The target is a bacterial winged helix DNA-binding domain-containing protein: MIHERIRLGIVSALAVNDSLSFNDLKRLMKTTDGNLSVHARKLEEADYITCTKSFEGRTPRTEYRLTAPGRRALERYLNHMESLIQATRG

The starting design is a 68-residue minibinder: QEEEEEEEEEKEEEEIRFVLMLLAISDGLEAFLARLSSGPRPDPEYSRRVLDFLAEGLREAREIFRRR

Co-folded model of the target and the binder:
Amino acid sequence: MIHERIRLGIVSALAVNDSLSFNDLKRLMKTTDGNLSVHARKLEEADYITCTKSFEGRTPRTEYRLTAPGRRALERYLNHMESLIQATRG
Amino acid sequence: QEEEEEEEEEKEEEEIRFVLMLLAISDGLEAFLARLSSGPRPDPEYSRRVLDFLAEGLREAREIFRRR
Repeated sequence: MIHERIRLGIVSALAVNDSLSFNDLKRLMKTTDGNLSVHARKLEEADYITCTKSFEGRTPRTEYRLTAPGRRALERYLNHMESLIQATRG
Repeated sequence: QEEEEEEEEEKEEEEIRFVLMLLAISDGLEAFLARLSSGPRPDPEYSRRVLDFLAEGLREAREIFRRR
């Protein structure tokens, strides 16, 4: 799930921030609205992030937060990478 | 006030670095493992340098993750 580059970027950004808006993530990942939206939806469907929709005045605002399952998934990915590095070193 | 501004800038820099390091580590590890499985083995010295770089980056990233 989070092995995809954009999804890894979203999860890691939310792991070190309380929350980020859609625009924050788009700027950070330097990607398009459509590409970001697709990957964010995949993560939400997996329950790795949550999405809160609101309005800042008349302007729609979408905020994302990392869930506990999402944080655990990132931790498992970090452990996996470390294991691969150590196994390859021999 | 200046201290608060400096702390916020350092935190923002650390957050950006964390994301970029993880993306680079993931990309670099995937590329390196693919090379090992698909052709002649790379020079041992080159391989060691790549793995050391990835390991060091991952260690720093895990420390940032642990603090948050």

The site is almost entirely helical and spans two stretches of the target, R5 to N17 and R71 to R89. Its hydrophobic residues, including L8, V16, L74, L78, M81, L84 and I85, are bordered by charged ones such as R5, E82 and R89. The binder covers this surface with two helices. All structures and effects on binding described here are model predictions, and experiments might show otherwise.

The first variant introduces S26P and D27S into the binder's first helix, where S26 hydrogen-bonds to target Y77 and D27 forms a salt bridge with target R5. The pair is predicted to be strongly deleterious. Both polar interactions disappear, and although P26 touches target Y77 and M81, binder I25 and L29 lose contact with M81. Proline lacks a backbone NH and may distort the helix.

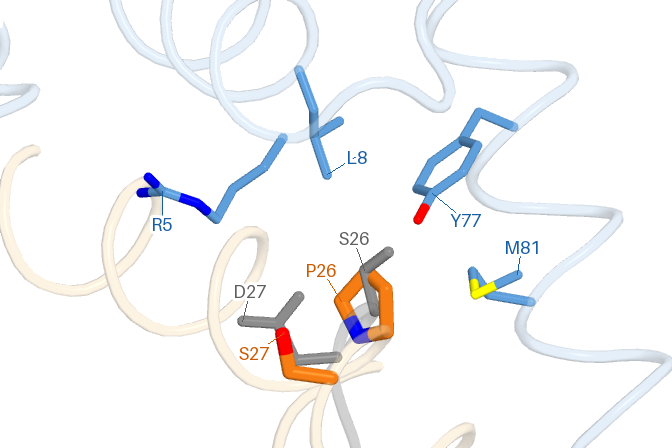
S26P and D27S are shown with target R5, L8, Y77 and M81, with old side chains in gray, new ones in orange and target residues in blue. In every panel, a dashed line is a polar contact in that particular model; a bond that most other predictions lack is treated as absent in the text.

L22V and F65L shrink two hydrophobic side chains. Binder L22 rests on target L78, and F65 lies across target A15, R71, L74, E75 and L78. The predicted effect is neutral, so the starting design remains the running best. V22 meets target L8 instead, and L65 keeps target R71 and L74. Binder L58 now reaches target L78, which may offset the lost packing.

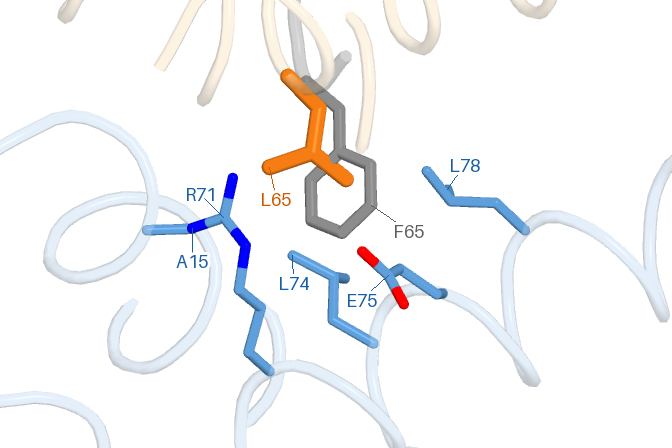
F65L is shown with target A15, R71, L74, E75 and L78.

E15R and R68Q alter two binder residues that touch target V16, with R68 also hydrogen-bonding to its backbone. The modelled interface improves, and this variant becomes the running best. R15 now supplies a hydrogen bond to that backbone, while Q68 keeps only side-chain packing. Arginine can donate to a carbonyl as glutamate cannot, and position 15 may be the better place to do so, although neither change is tested alone.

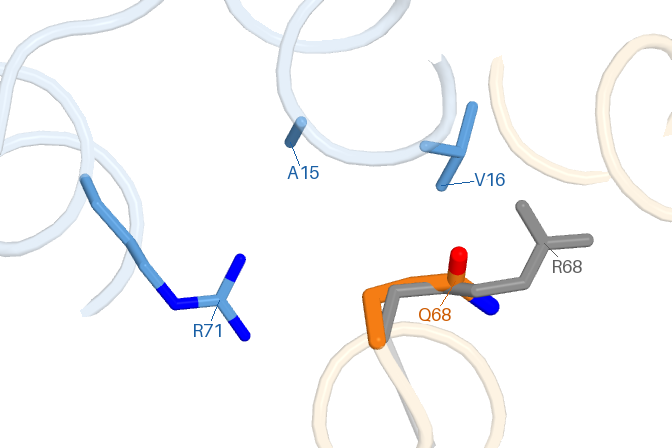
R68Q is shown with target A15, V16 and R71.

L29Y, L51F and L54M replace three binder leucines. L29 sits against target M81, L84 and I85, L51 meets target T88 and R89, and L54 only grazes target I85. Together the changes are predicted to be harmful. F51 and M54 both engage target I85, but Y29 loses it, and the hydrogen bond from binder S26 to target Y77 breaks. The added bulk may disturb the fit around I85.

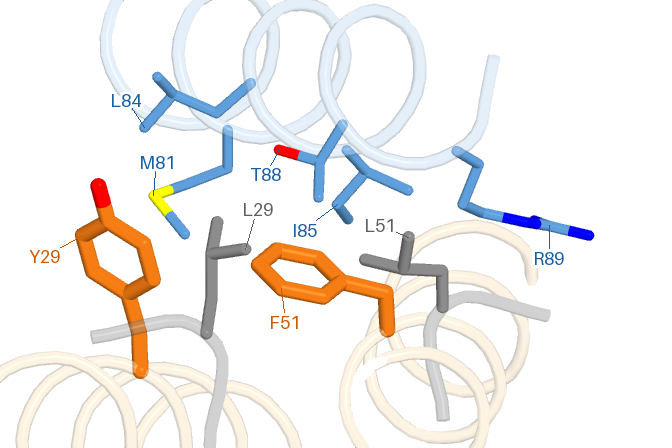
L51F and L29Y are shown with target M81, L84, I85, T88 and R89.

The next variant pairs E12L, at a binder residue that brushes target N17, with S26A, which removes the hydroxyl bonded to target Y77. The modelled interface deteriorates. L12 makes no lasting contact, A26 only skims its target neighbours, and binder V19 loses target S12. Looser packing along the first helix could be responsible, but the two changes cannot be separated here.

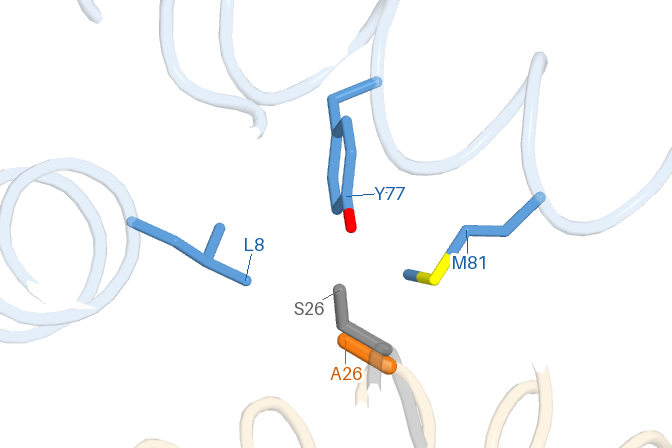
S26A is shown with target L8, Y77 and M81.

M21L, L22V and R66A are introduced together. Of the original binder residues, only L22 has a persistent contact, with target L78. The combination is predicted to be beneficial and joins E15R and R68Q in the running best. V22 again meets target L8, binder F18 gains target L74, and binder L58 gains target L78. L21 and A66 make no stable contact, so any contribution from them is probably indirect. L22V was also part of a neutral variant and cannot take the credit alone.

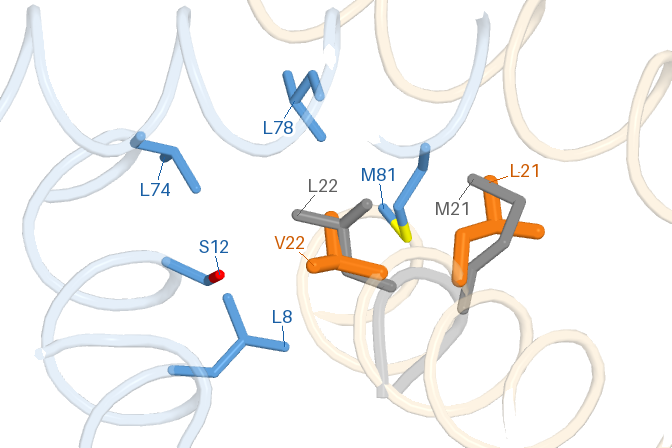
L22V and M21L are shown with target L8, S12, L74, L78 and M81.

F18M, L23N and L29K all fall in the binder's first helix. F18 contacts target S12, V16 and L74, L23 covers target R5, L8 and G9, and L29 lies on target M81, L84 and I85. The predicted result is strongly deleterious. M18 loses target L74, N23 keeps only target R5, and K29 keeps only target M81. The hydrogen bonds from binder R15 and S26 also vanish. Asparagine and lysine are probably poor partners for these largely nonpolar patches.

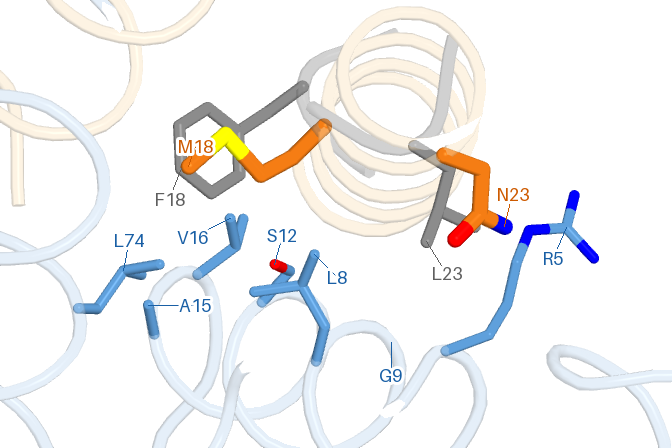
F18M and L23N are shown with target R5, L8, G9, S12, A15, V16 and L74.

L29I and L54P change the binder leucine over target M81, L84 and I85 and the one lying loosely beside I85. The modelled interface deteriorates sharply. I29 no longer reaches target L84, binder I25 loses target M81, and P54 remains at the margin. A proline within the second helix plausibly disrupts its shape, although the altered branching at position 29 may also contribute.

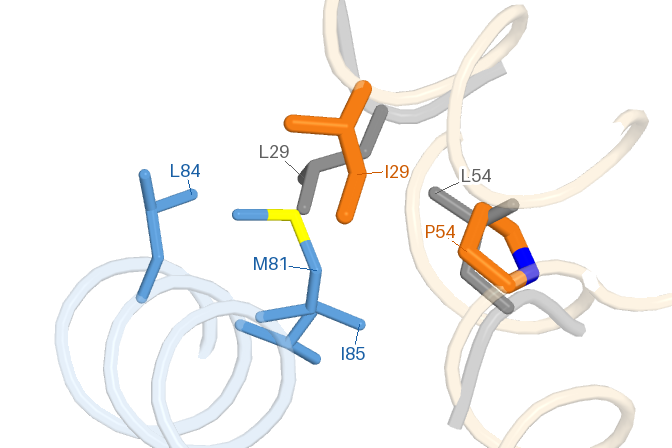
L29I and L54P are shown with target M81, L84 and I85.

L54F enlarges the same peripheral binder residue, while F65L removes the ring that rests on target R71, L74, E75 and L78. This pair is predicted to be harmless, and the running best is unchanged. F54 makes firmer contact with target I85, whereas L65 touches its surroundings only lightly. Either the gain balances the loss or close packing at position 65 matters little.

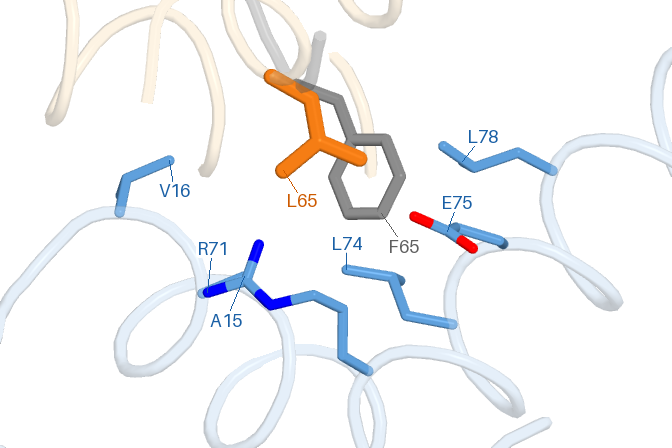
F65L is shown with target A15, V16, R71, L74, E75 and L78.

S26A returns, this time with E45A. Binder S26 hydrogen-bonds to target Y77, and E45 has no regular partner on the target. The outcome is predicted to be neutral, and neither change is kept. A26 still rests against target Y77 without the hydrogen bond. The hydroxyl therefore seems dispensable, and the earlier decline with S26A may reflect E12L or the different background.

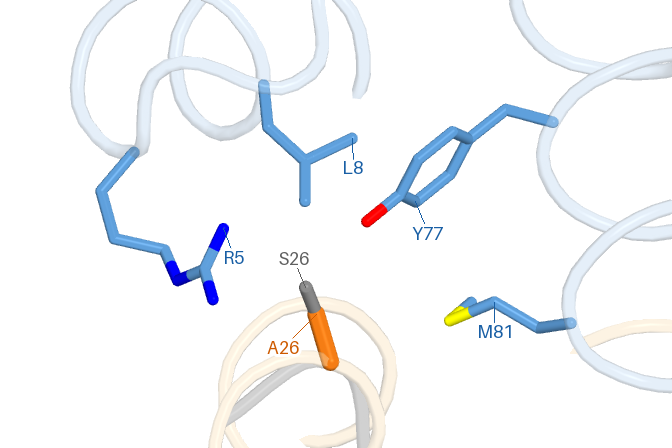
S26A is shown with target R5, L8, Y77 and M81.

In the binder's second helix, A55M extends a residue that scarcely reaches target I85 and R89, and L58D replaces one nestled against target L78, M81 and E82. The variant is predicted to be deleterious. M55 engages target I85, Q86 and R89, but D58 loses L78 and M81 and places its negative charge near target E82. Repulsion and lost hydrophobic contact probably outweigh what the methionine adds.

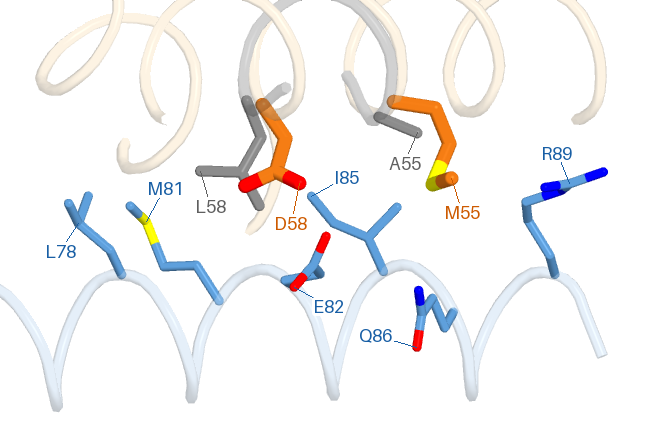
L58D and A55M are shown with target L78, M81, E82, I85, Q86 and R89.

S26G removes the binder side chain facing target Y77, and L51F enlarges the one beside target T88 and R89. The modelled interface deteriorates. G26 hardly meets Y77, and as F51 gains target I85, binder L29 loses it. Binder I25 also loses target M81. Glycine may loosen the helix, or F51 may crowd L29, which would fit the earlier variant containing L51F.

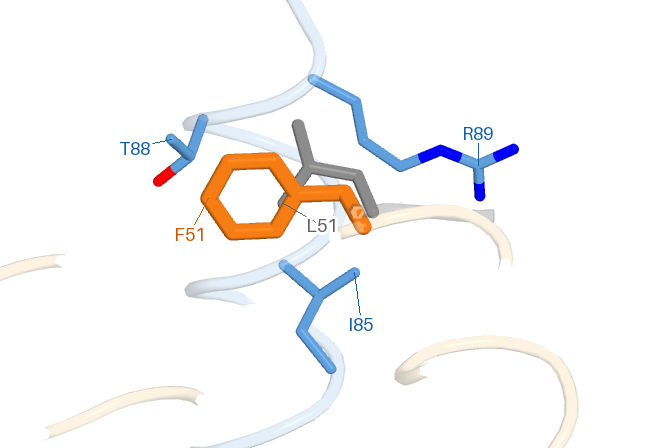
L51F is shown with target I85, T88 and R89.

Another variant combines F18S, D27S and L36Y. Binder F18 covers target S12, V16 and L74, D27 pairs with target R5, and L36 lies just within reach of target T88. The set is predicted to be very harmful. S27 still hydrogen-bonds to R5 and Y36 settles against T88, but S18 retains only a faint contact with V16. Binder F65 also loses target R71 and E75. Removal of the large hydrophobic ring at position 18 is a likely contributor.

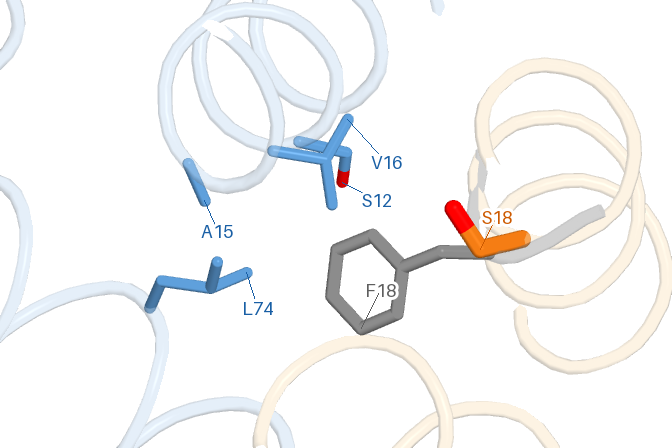
F18S is shown with target S12, A15, V16 and L74.

L29V and L54V shorten the binder leucine on target M81, L84 and I85 and the one at the edge of I85. The prediction is that they are deleterious. V54 gains firmer contact with target I85, but V29 keeps only target M81. Valine appears too short to span that patch, and its branching close to the backbone also suits helices less well than leucine.

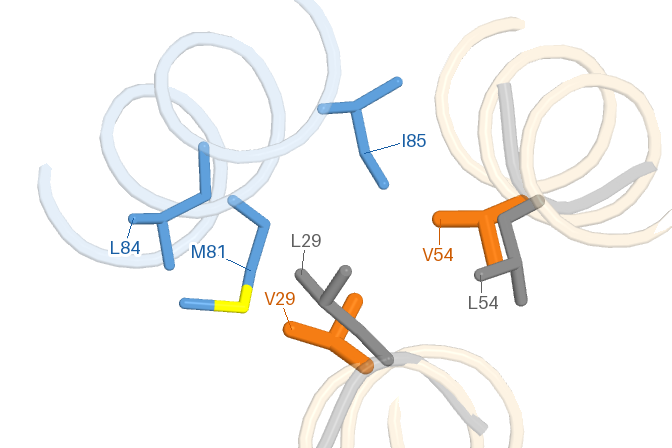
L29V and L54V are shown with target M81, L84 and I85.

L51V and A55D act near the target's C-terminus, where binder L51 contacts target T88 and R89 and A55 lightly touches target I85 and R89. Their predicted effect is neutral, leaving the running best in place. V51 gives up T88, while D55 forms a salt bridge with R89 and a hydrogen bond with target Q86. These polar bonds may only compensate for lost packing, or may be worth little in competition with water.

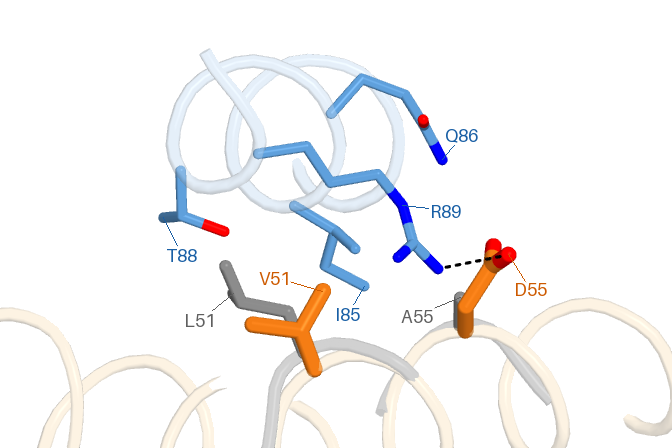
L51V and A55D are shown with target I85, Q86, T88 and R89.

S26N, D27E and F65W each enlarge a binder residue while preserving its character. S26 bonds to target Y77, D27 pairs with target R5, and F65 rests on target R71, L74, E75 and L78. The changes are predicted to be harmless but bring no gain and are not kept. N26 preserves the hydrogen bond and adds target L8 and M81, and W65 hydrogen-bonds to the backbone of target A15. E27 loses R5, which suggests that this salt bridge is not essential.

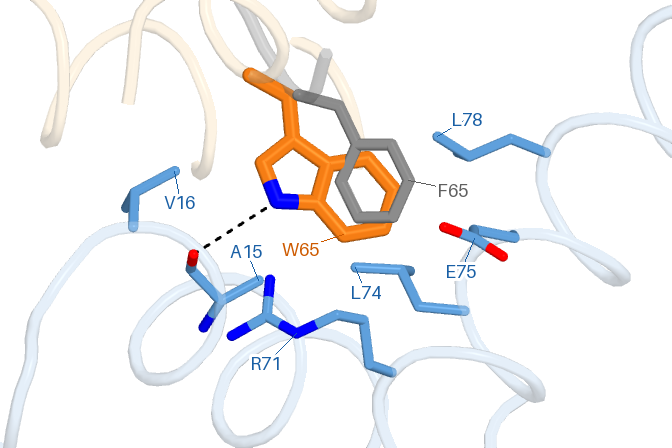
F65W is shown with target A15, V16, R71, L74, E75 and L78.

L33F and Q68I alter a binder residue in slight contact with target L84 and T88 and the terminal residue, which touches target V16. The modelled interface deteriorates. I68 keeps V16, and F33 takes up L84 as binder L29 loses it. Binder F65 also loses its backbone hydrogen bond to target R71. The new ring may displace L29, although the contacts do not identify a single cause.

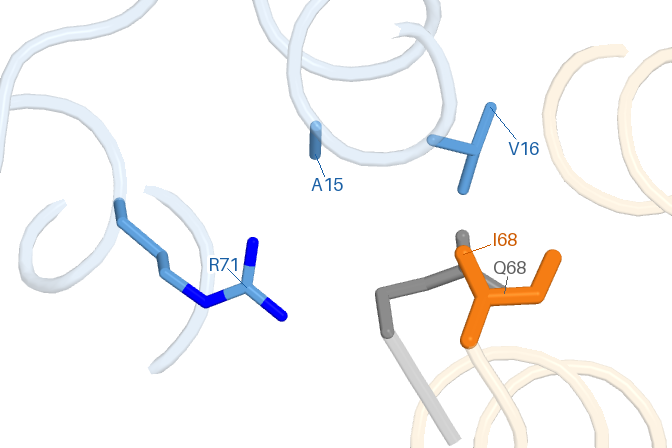
Q68I is shown with target A15, V16 and R71.

R15W replaces the binder arginine bonded to the backbone of target V16, and L54G removes a side chain that grazes target I85. The pair is predicted to be strongly harmful. W15 spreads across target A13, V16, N17, L20 and L28 but forms no equivalent hydrogen bond, and binder L29 loses target L84. Like proline, glycine at position 54 may destabilize the second helix, which the broader tryptophan contact would not repair.

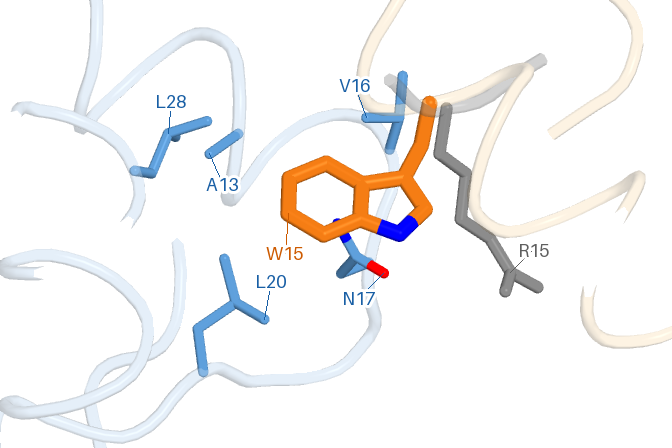
R15W is shown with target A13, V16, N17, L20 and L28.

S26F, L29F and L58I change the binder residues facing target Y77, the target M81, L84 and I85 patch, and target L78, M81 and E82, respectively. The modelled interface deteriorates markedly. F26 abandons Y77 for target E4, R5 and L8, F29 keeps the leucine's partners, and I58 trades L78 for I85. Binder V19, L23 and I25 all lose contacts, suggesting that the added rings push the first helix out of position.

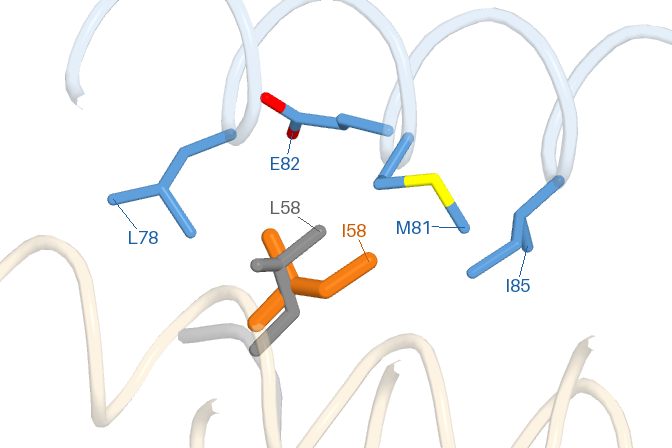
L58I is shown with target L78, M81, E82 and I85.

The best design overall carries E15R, M21L, L22V, R66A and R68Q. Its interface is modelled with confidence and is predicted to be far better than that of the starting design.

Its sequence is: QEEEEEEEEEKEEERIRFVLLVLAISDGLEAFLARLSSGPRPDPEYSRRVLDFLAEGLREAREIFARQ

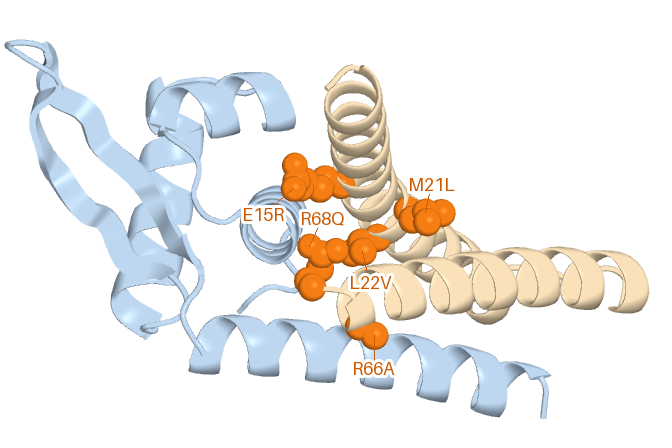
The final complex is shown with the target in pale blue, the binder in pale orange and the side chains that differ from the start as orange spheres.

For this target, the predictions favor a closely fitted hydrophobic core on two intact helices. Binder F18 covers target S12, V16 and L74, V22 and L23 meet target L8, L29 spans target M81, L84 and I85, and L58 rests on target L78 and M81. Every variant that replaces F18, L23, L29 or L58 is predicted to be worse, although each also carries other changes. The evidence is broadest for leucine at position 29, where smaller, larger and charged replacements all accompany a decline.

At the rim, the predictions favor arginine at binder position 15, bonded to the backbone of target V16, together with glutamine at 68. Binder D27, D52 and R62 complement target R5, R89 and E82, although the D27 salt bridge appears expendable and the other two positions are untested. Position 26 accepts serine, asparagine or, in one background, alanine against target Y77, and position 65 accepts leucine, phenylalanine or tryptophan. The predictions disfavor proline or glycine at binder positions 26 and 54, a negative charge at 58 beside target E82, and added aromatic bulk at 26, 29, 33 or 51, where new contacts tend to come at the expense of existing ones.